Interviewer: The target is a cupin domain-containing protein from Pseudonocardia sp., with this sequence: SGAASLHVARIAPGGTLGRHPTRQWQLFAVVEGAGWVAGPDDVRQPVEAGRAAVWKPGEEHSAGSDAGMLVVIAQSDLPPI

The starting antibody Fv, numbered sequentially along each chain, is: VH: QVQLVQSGGGLVKPGGSLRLSCAASGFNISDSYLSWIRQAPGKGLEWVSDIDGIIDKIEYADFVKGRLTISRDNVKNSMYLHMNSLRVEDTAVYYCARDINRNDVWGQGTLVTVSA VL: EIVMTQSPGTLSLSPGETATLSCRASQMVLSSLLAWYQQRRGQAPRLLIYGASKRATDTPDRFRGSGSGTDFILTISRLEPEDFAVYYCQYASGKSVTFGQGTKLEIK

Predicted structure:
Amino acid sequence: SGAASLHVARIAPGGTLGRHPTRQWQLFAVVEGAGWVAGPDDVRQPVEAGRAAVWKPGEEHSAGSDAGMLVVIAQSDLPPI
Amino acid sequence: QVQLVQSGGGLVKPGGSLRLSCAASGFNISDSYLSWIRQAPGKGLEWVSDIDGIIDKIEYADFVKGRLTISRDNVKNSMYLHMNSLRVEDTAVYYCARDINRNDVWGQGTLVTVSA
Amino acid sequence: EIVMTQSPGTLSLSPGETATLSCRASQMVLSSLLAWYQQRRGQAPRLLIYGASKRATDTPDRFRGSGSGTDFILTISRLEPEDFAVYYCQYASGKSVTFGQGTKLEIK
């Protein structure tokens, strides 16, 4: 069945999350700090606290932060509410 | 420069236990997706488990049934496969690898032999 | 639940020839989650193709991935001696990862 999970992660200064596709729907929400996200087109878009990205299964994505950021990541077999 | 170095294999009797180690260099395992994949002698590749790169979300293949568990030690930059209640059919070379569905860096493999 | 079936099981060819390896999914799958690996005798596998058609950093351009839906193809042009190896396709779905059973490409 499609269980949901919620996680808190800190991206260190200069850190990046390597480009790869998600296997589940993924919400990537910035709680503190700022950085960038990139979706299937690999075009970086700025994100900051209070903003989020959503990716559907199969979408390639990446993220990073020069100064560091704290994020909440939710994964589910179902689209986010 | 980027590599995964494995250790901890060996010969063990059915019902026994082992811990496999996978040490990373050139990248931080706390930012990565990591997996264990095995290959029985003369057979193909079989996925065992993975850990989602950011969040420590762990998935296991159905055949594992709690006998094999994955963990990470971010200080030592290492991943482990804790193997318990081992069976003869668990005999295989065990590989650790980076990334979930495009395993771009592989360890050298560690042989686990389960035999009476 | 998705089964990845590779064909042929063994393919015997000579250097310089073109190899065509097939990977068939038991149901429609997302191309972005499909990958191909090469395993030479005595070595760990290495990634060749991801996203069904994208070459990994060190993959020679003679390796080409194609296909979608249920049918995926790895084409290896102008075979070199080092290309004679076993090839696996892989699909990641939801909570699991599945490899095909492999195709052995051997020298004729």

Designer: All structures and changes in binding here are computed predictions, not measurements.

Interviewer: What does VL G94->A do?

Designer: It is predicted to strengthen binding, so this mutant becomes the reference, the design that further mutations build on. Glycine in CDR-L3 only grazes target R23 and Q24, whereas alanine rests against Q24. Its methyl group probably fills a small gap.

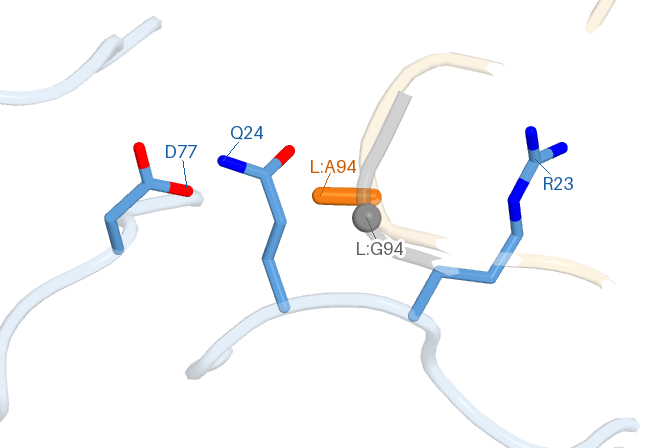
VL G94->A near target R23, Q24 and D77, with the old side chain gray, the new one orange and target residues blue. The close-ups each come from a single predicted structure, whose polar contacts are dashed; the text follows the consensus of the predictions, so the two can differ.

Interviewer: And VL S32->G + L33->I + S96->Q?

Designer: Expected affinity drops sharply, and the reference stays. In CDR-L1, S32 hydrogen-bonds to the target G58 backbone and L33 touches target P21, R23 and G58; in CDR-L3, the S96 backbone bonds to target R23. The mutant cannot be placed reliably, so the cause is unclear.

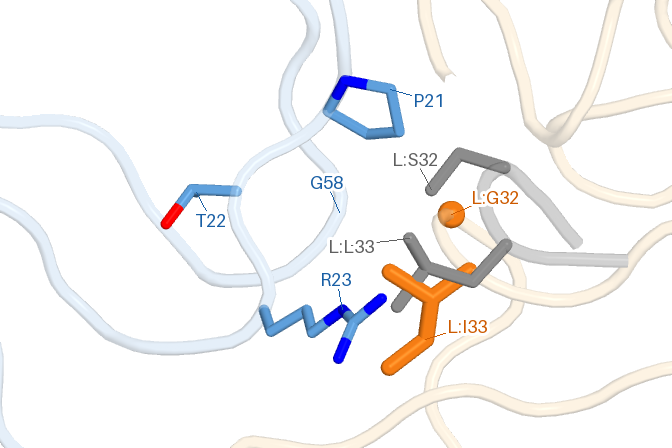
VL L33->I and S32->G beside target P21, T22, R23 and G58.

Interviewer: What about VH I54->P?

Designer: It is predicted to be harmless, but brings no gain and is not kept. Both side chains lie against target L17, so either nonpolar shape seems adequate at this CDR-H2 position.

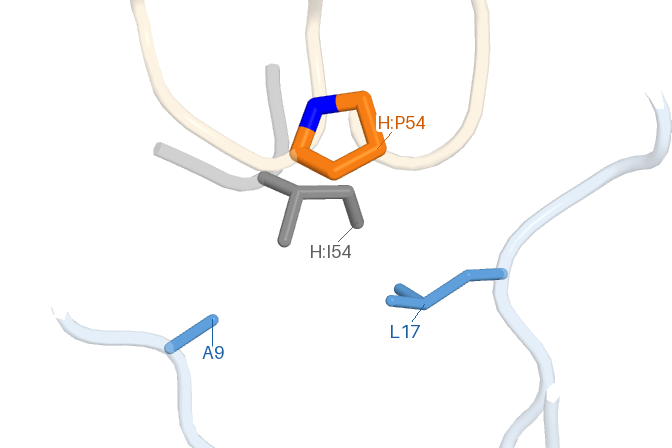
VH I54->P with target A9 and L17.

Interviewer: How does VH D52->E + VH I100->N + VL K95->Y fare?

Designer: It is expected to enhance affinity and becomes the reference. In CDR-H2, E52 hydrogen-bonds to target Q75, which the shorter aspartate hardly reaches. VL Y95 replaces lysine's faint contacts with packing against target S1, Q24 and D77 and hydrogen bonds to the latter two. VH N100, like isoleucine, only skims target R19. No single mutation can take the credit.

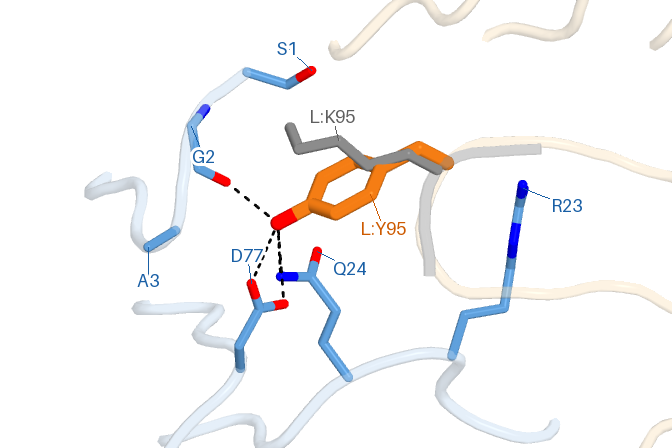
VL K95->Y among target S1, A3, R23, Q24 and D77.

Interviewer: What happens with VH N28->T?

Designer: Predicted binding is essentially unchanged, so asparagine stays. Neither residue makes a lasting target contact from this spot in CDR-H1.

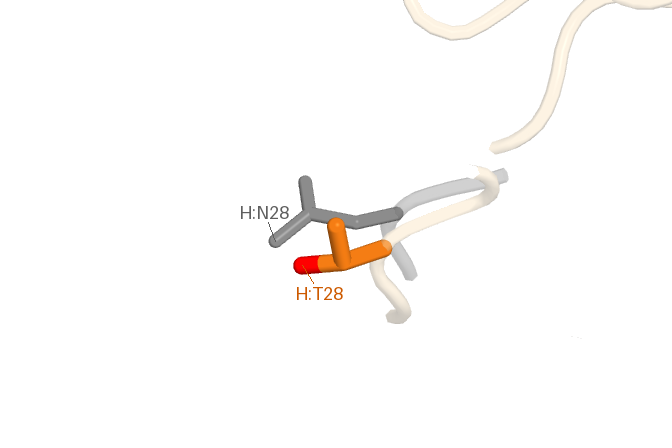
VH N28->T, with no target residue near enough to draw.

Interviewer: And VH I55->F?

Designer: This is predicted to weaken binding and is dropped. The CDR-H2 residue still meets target H7 and I73, but hydrogen bonds disappear between VH K57 and target Q75 and between VL S96 and target R23. The bulkier ring may shift the antibody's seating.

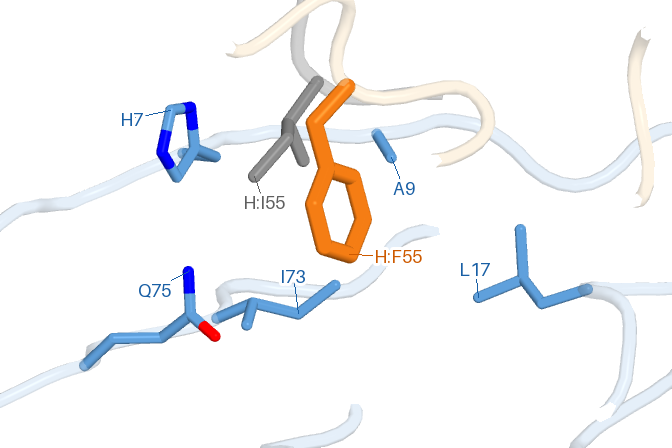
VH I55->F near target H7, I73 and Q75.

Interviewer: What does VH D99->I do?

Designer: It is predicted to be helpful and joins the reference. Aspartate in CDR-H3 brushes target H20; isoleucine brushes R19 and P21 too. Elsewhere, VH D31 gains contacts with target T16 and L17, although VL S32 loses target G58. A nonpolar side chain may suit this sheltered-looking spot beside the target's histidine and proline rings better than a charge.

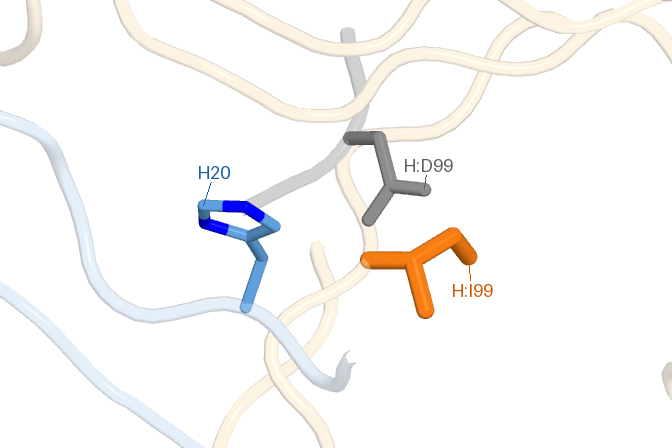
VH D99->I beside target H20.

Interviewer: How about VH I99->W?

Designer: Tryptophan is expected to reduce affinity, so isoleucine remains. It extends to target R23, but its contacts stay faint, while VH E52 stops packing against target H20 and the VH N100 backbone loses its hydrogen bond to target R19. Its bulk probably disturbs those neighbours.

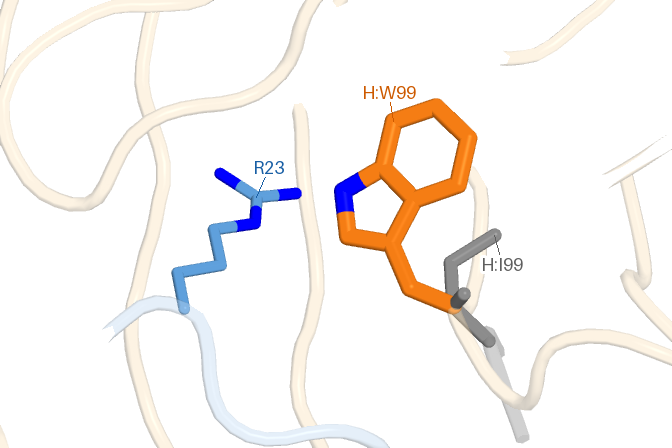
VH I99->W beside target R23.

Interviewer: And VH I99->N?

Designer: Modelled binding is much weaker, and the mutant is discarded. Asparagine only grazes target H20, and the same VH E52 and N100 contacts vanish, though VH R102 gains a salt bridge to target E60. Since asparagine is near isoleucine in size, polarity or shape seems to matter too.

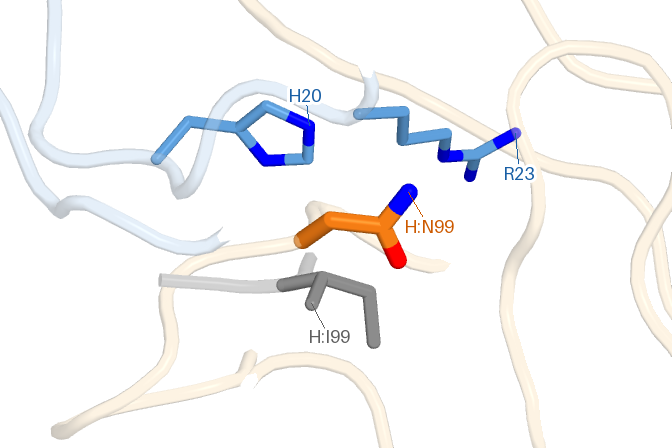
VH I99->N with target H20 and R23.

Interviewer: What comes of VL Y95->R?

Designer: It is predicted to be neutral, and tyrosine is retained. In the current reference, tyrosine only skims target A3, R23, Q24 and D77, and arginine is similarly loose near S1, A3 and R23. Tyrosine's earlier hydrogen bonds therefore look dispensable.

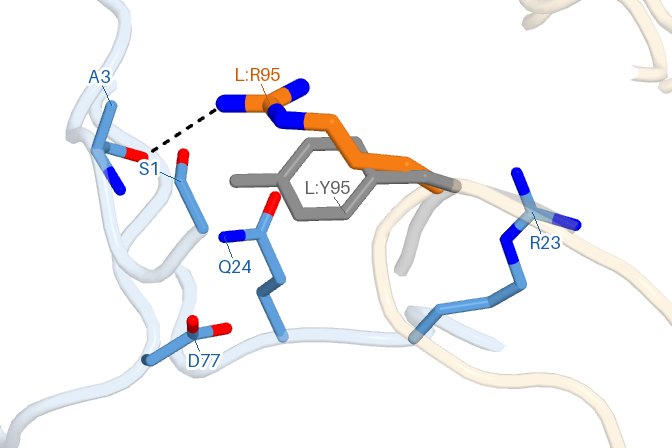
VL Y95->R among target S1, A3, R23, Q24 and D77.

Interviewer: And VH Y33->M?

Designer: Methionine is predicted to strengthen binding and is carried forward. Tyrosine in CDR-H1 lies against target H20 and hydrogen-bonds to target R23; methionine packs against both. A flexible nonpolar chain may fit between them well enough to offset losing that bond and another from the VL A94 backbone to R23.

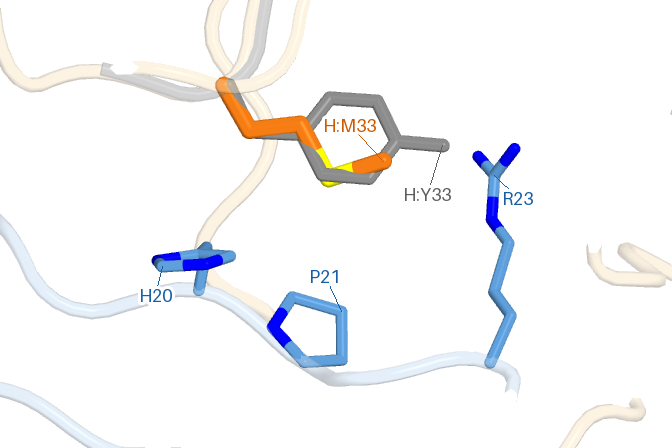
VH Y33->M with target H20, P21 and R23.

Interviewer: What about VH N100->K + VH R102->K + VL L33->Y?

Designer: Together they are predicted to be very harmful, and none is kept. In the reference, VH N100 and R102 hold target R19, R102 forms a salt bridge with target D42, and VL L33 touches target R23 and P57. No trustworthy arrangement emerges for the mutant, so contacts cannot assign blame.

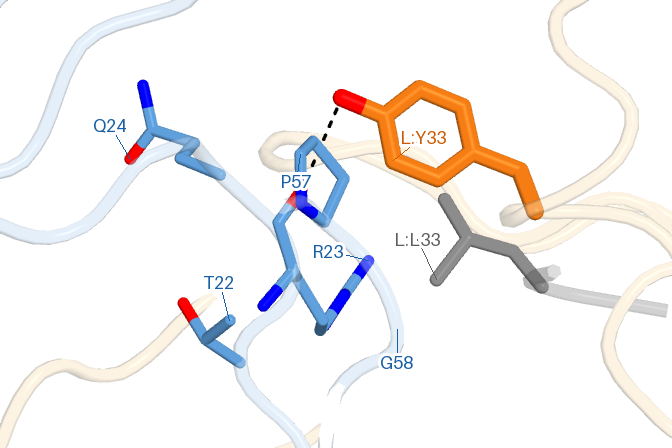
VL L33->Y near target R23, P57 and G58.

Interviewer: And VH R102->Y alone?

Designer: Expected affinity falls steeply, so arginine stays. Tyrosine removes a close approach of like charges, hydrogen-bonds to target R19 and touches target E60. However, the salt bridge to target D42 goes, as does VH N100's grip on R19. Those losses apparently dominate.

{FIG13 }
VH I99->Y with target P21 and R23.

Interviewer: Taking them in their proper order, what does VH I99->Y do?

Designer: It is predicted to weaken binding greatly and is set aside. Both residues sit against target P21, but VH E52's packing on target H20 and VH N100's hold on target R19 are lost. As with tryptophan, the ring may be too large.

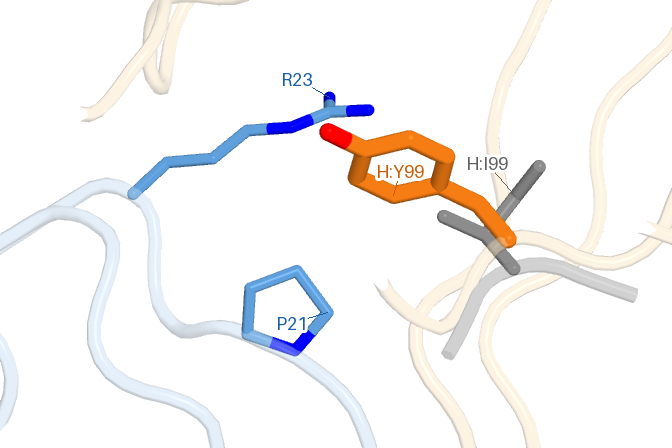
VH I99->Y beside target P21 and R23.

Interviewer: And VH R102->Y follows that?

Designer: Yes, with its large predicted loss against the same reference.

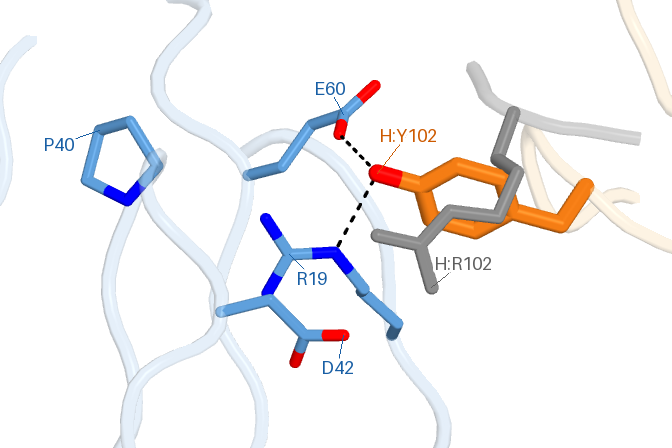
VH R102->Y among target R19, P40, D42 and E60.

Interviewer: What does VH N101->V do?

Designer: It is predicted to be very harmful, leaving the reference unchanged. Valine keeps this CDR-H3 position against target P21 and E60 and adds H20, but cannot make asparagine's hydrogen bond to E60. VH M33 and E52 also lose their packing against H20, suggesting a wider disturbance.

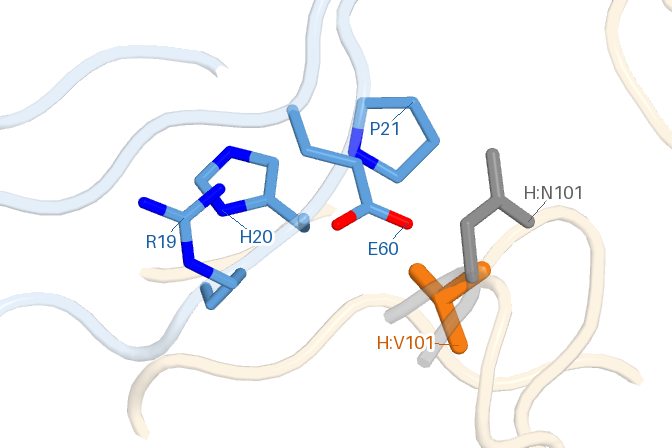
VH N101->V with target R19, H20, P21 and E60.

Interviewer: And VH D31->I + VH N101->R + VL Y50->R?

Designer: Predicted binding weakens greatly, so all are dropped. VL R50, in the framework, gains a salt bridge to target E60, but VH I31 and R101 lack their predecessors' hydrogen bonds to target T16 and E60, respectively. Those losses may contribute, though the effects cannot be separated.

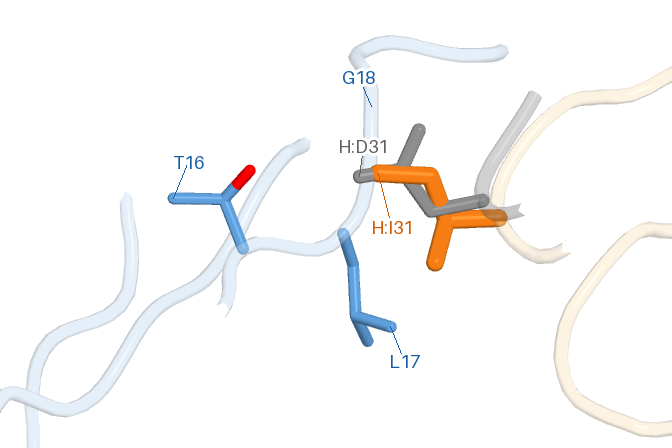
VH D31->I beside target T16, L17 and G18.

Interviewer: How does VL L33->V fare?

Designer: It is expected to reduce affinity, and leucine stays. Leucine presses against target R23 and P57, while valine merely brushes P57 and G58, probably because it is too short. VL A92 also loses its contact with target R23.

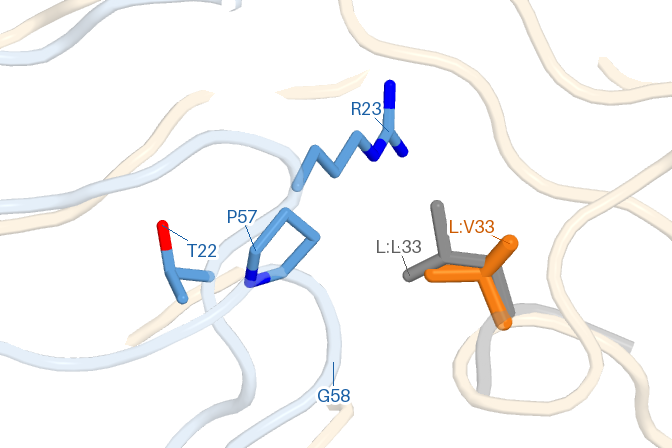
VL L33->V near target R23, P57 and G58.

Interviewer: What about VH D31->H + E52->D + I55->R?

Designer: A large loss of affinity is predicted, and the reference holds. There, VH D31 hydrogen-bonds to target T16 and G18, VH E52 bonds to target H20 and Q75, and VH I55 touches target H7. The mutant's placement is too uncertain to show which contacts fail.

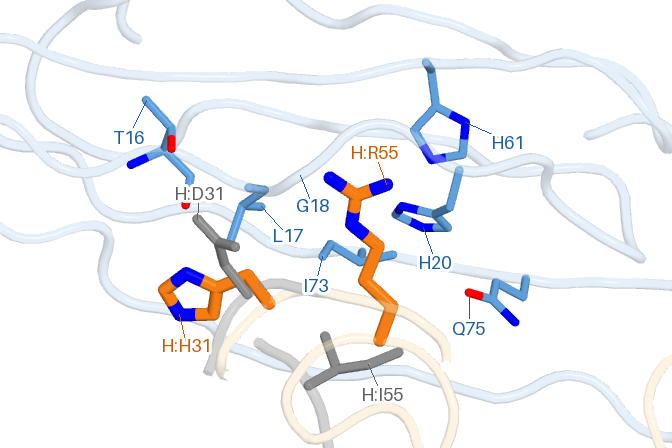
VH I55->R and D31->H near target T16, L17, H20, I73 and Q75.

Interviewer: Which design is best overall?

Designer: The one carrying VH Y33->M + D52->E + D99->I + I100->N and VL G94->A + K95->Y. It is predicted to bind far better than the start, with a confidently modelled interface: VH: QVQLVQSGGGLVKPGGSLRLSCAASGFNISDSMLSWIRQAPGKGLEWVSDIEGIIDKIEYADFVKGRLTISRDNVKNSMYLHMNSLRVEDTAVYYCARINNRNDVWGQGTLVTVSA VL: EIVMTQSPGTLSLSPGETATLSCRASQMVLSSLLAWYQQRRGQAPRLLIYGASKRATDTPDRFRGSGSGTDFILTISRLEPEDFAVYYCQYASAYSVTFGQGTKLEIK

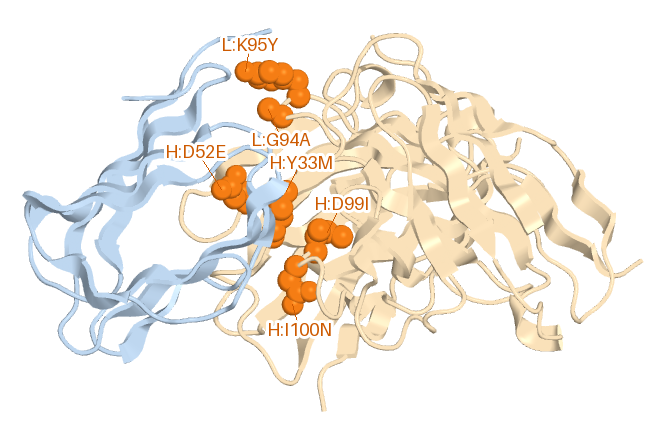
The final complex, with the target pale blue, the binder pale orange and side chains that differ from the start as orange spheres.

Interviewer: What does this target want from a binder?

Designer: The predictions favor moderately sized nonpolar side chains around target H20, P21 and R23: methionine at VH 33, isoleucine at VH 99 and leucine at VL 33. Alanine at VL 94 suits target Q24, and isoleucine at VH 55 suits target H7.

Around these, they favor polar partners: VH D31 for target T16, VH D50 for target R23, VH E52 and K57 for target Q75, VH N101 for target E60, and VH R102 for target D42. The VH N100 backbone bond to target R19 also looks worth preserving, since several poorer mutants lose it.

VH 28, VH 54 and VL 95 tolerate the substitutions tried. The predictions argue against aromatic rings at VH 55, 99 or 102, asparagine at VH 99, and valine at VH 101 or VL 33.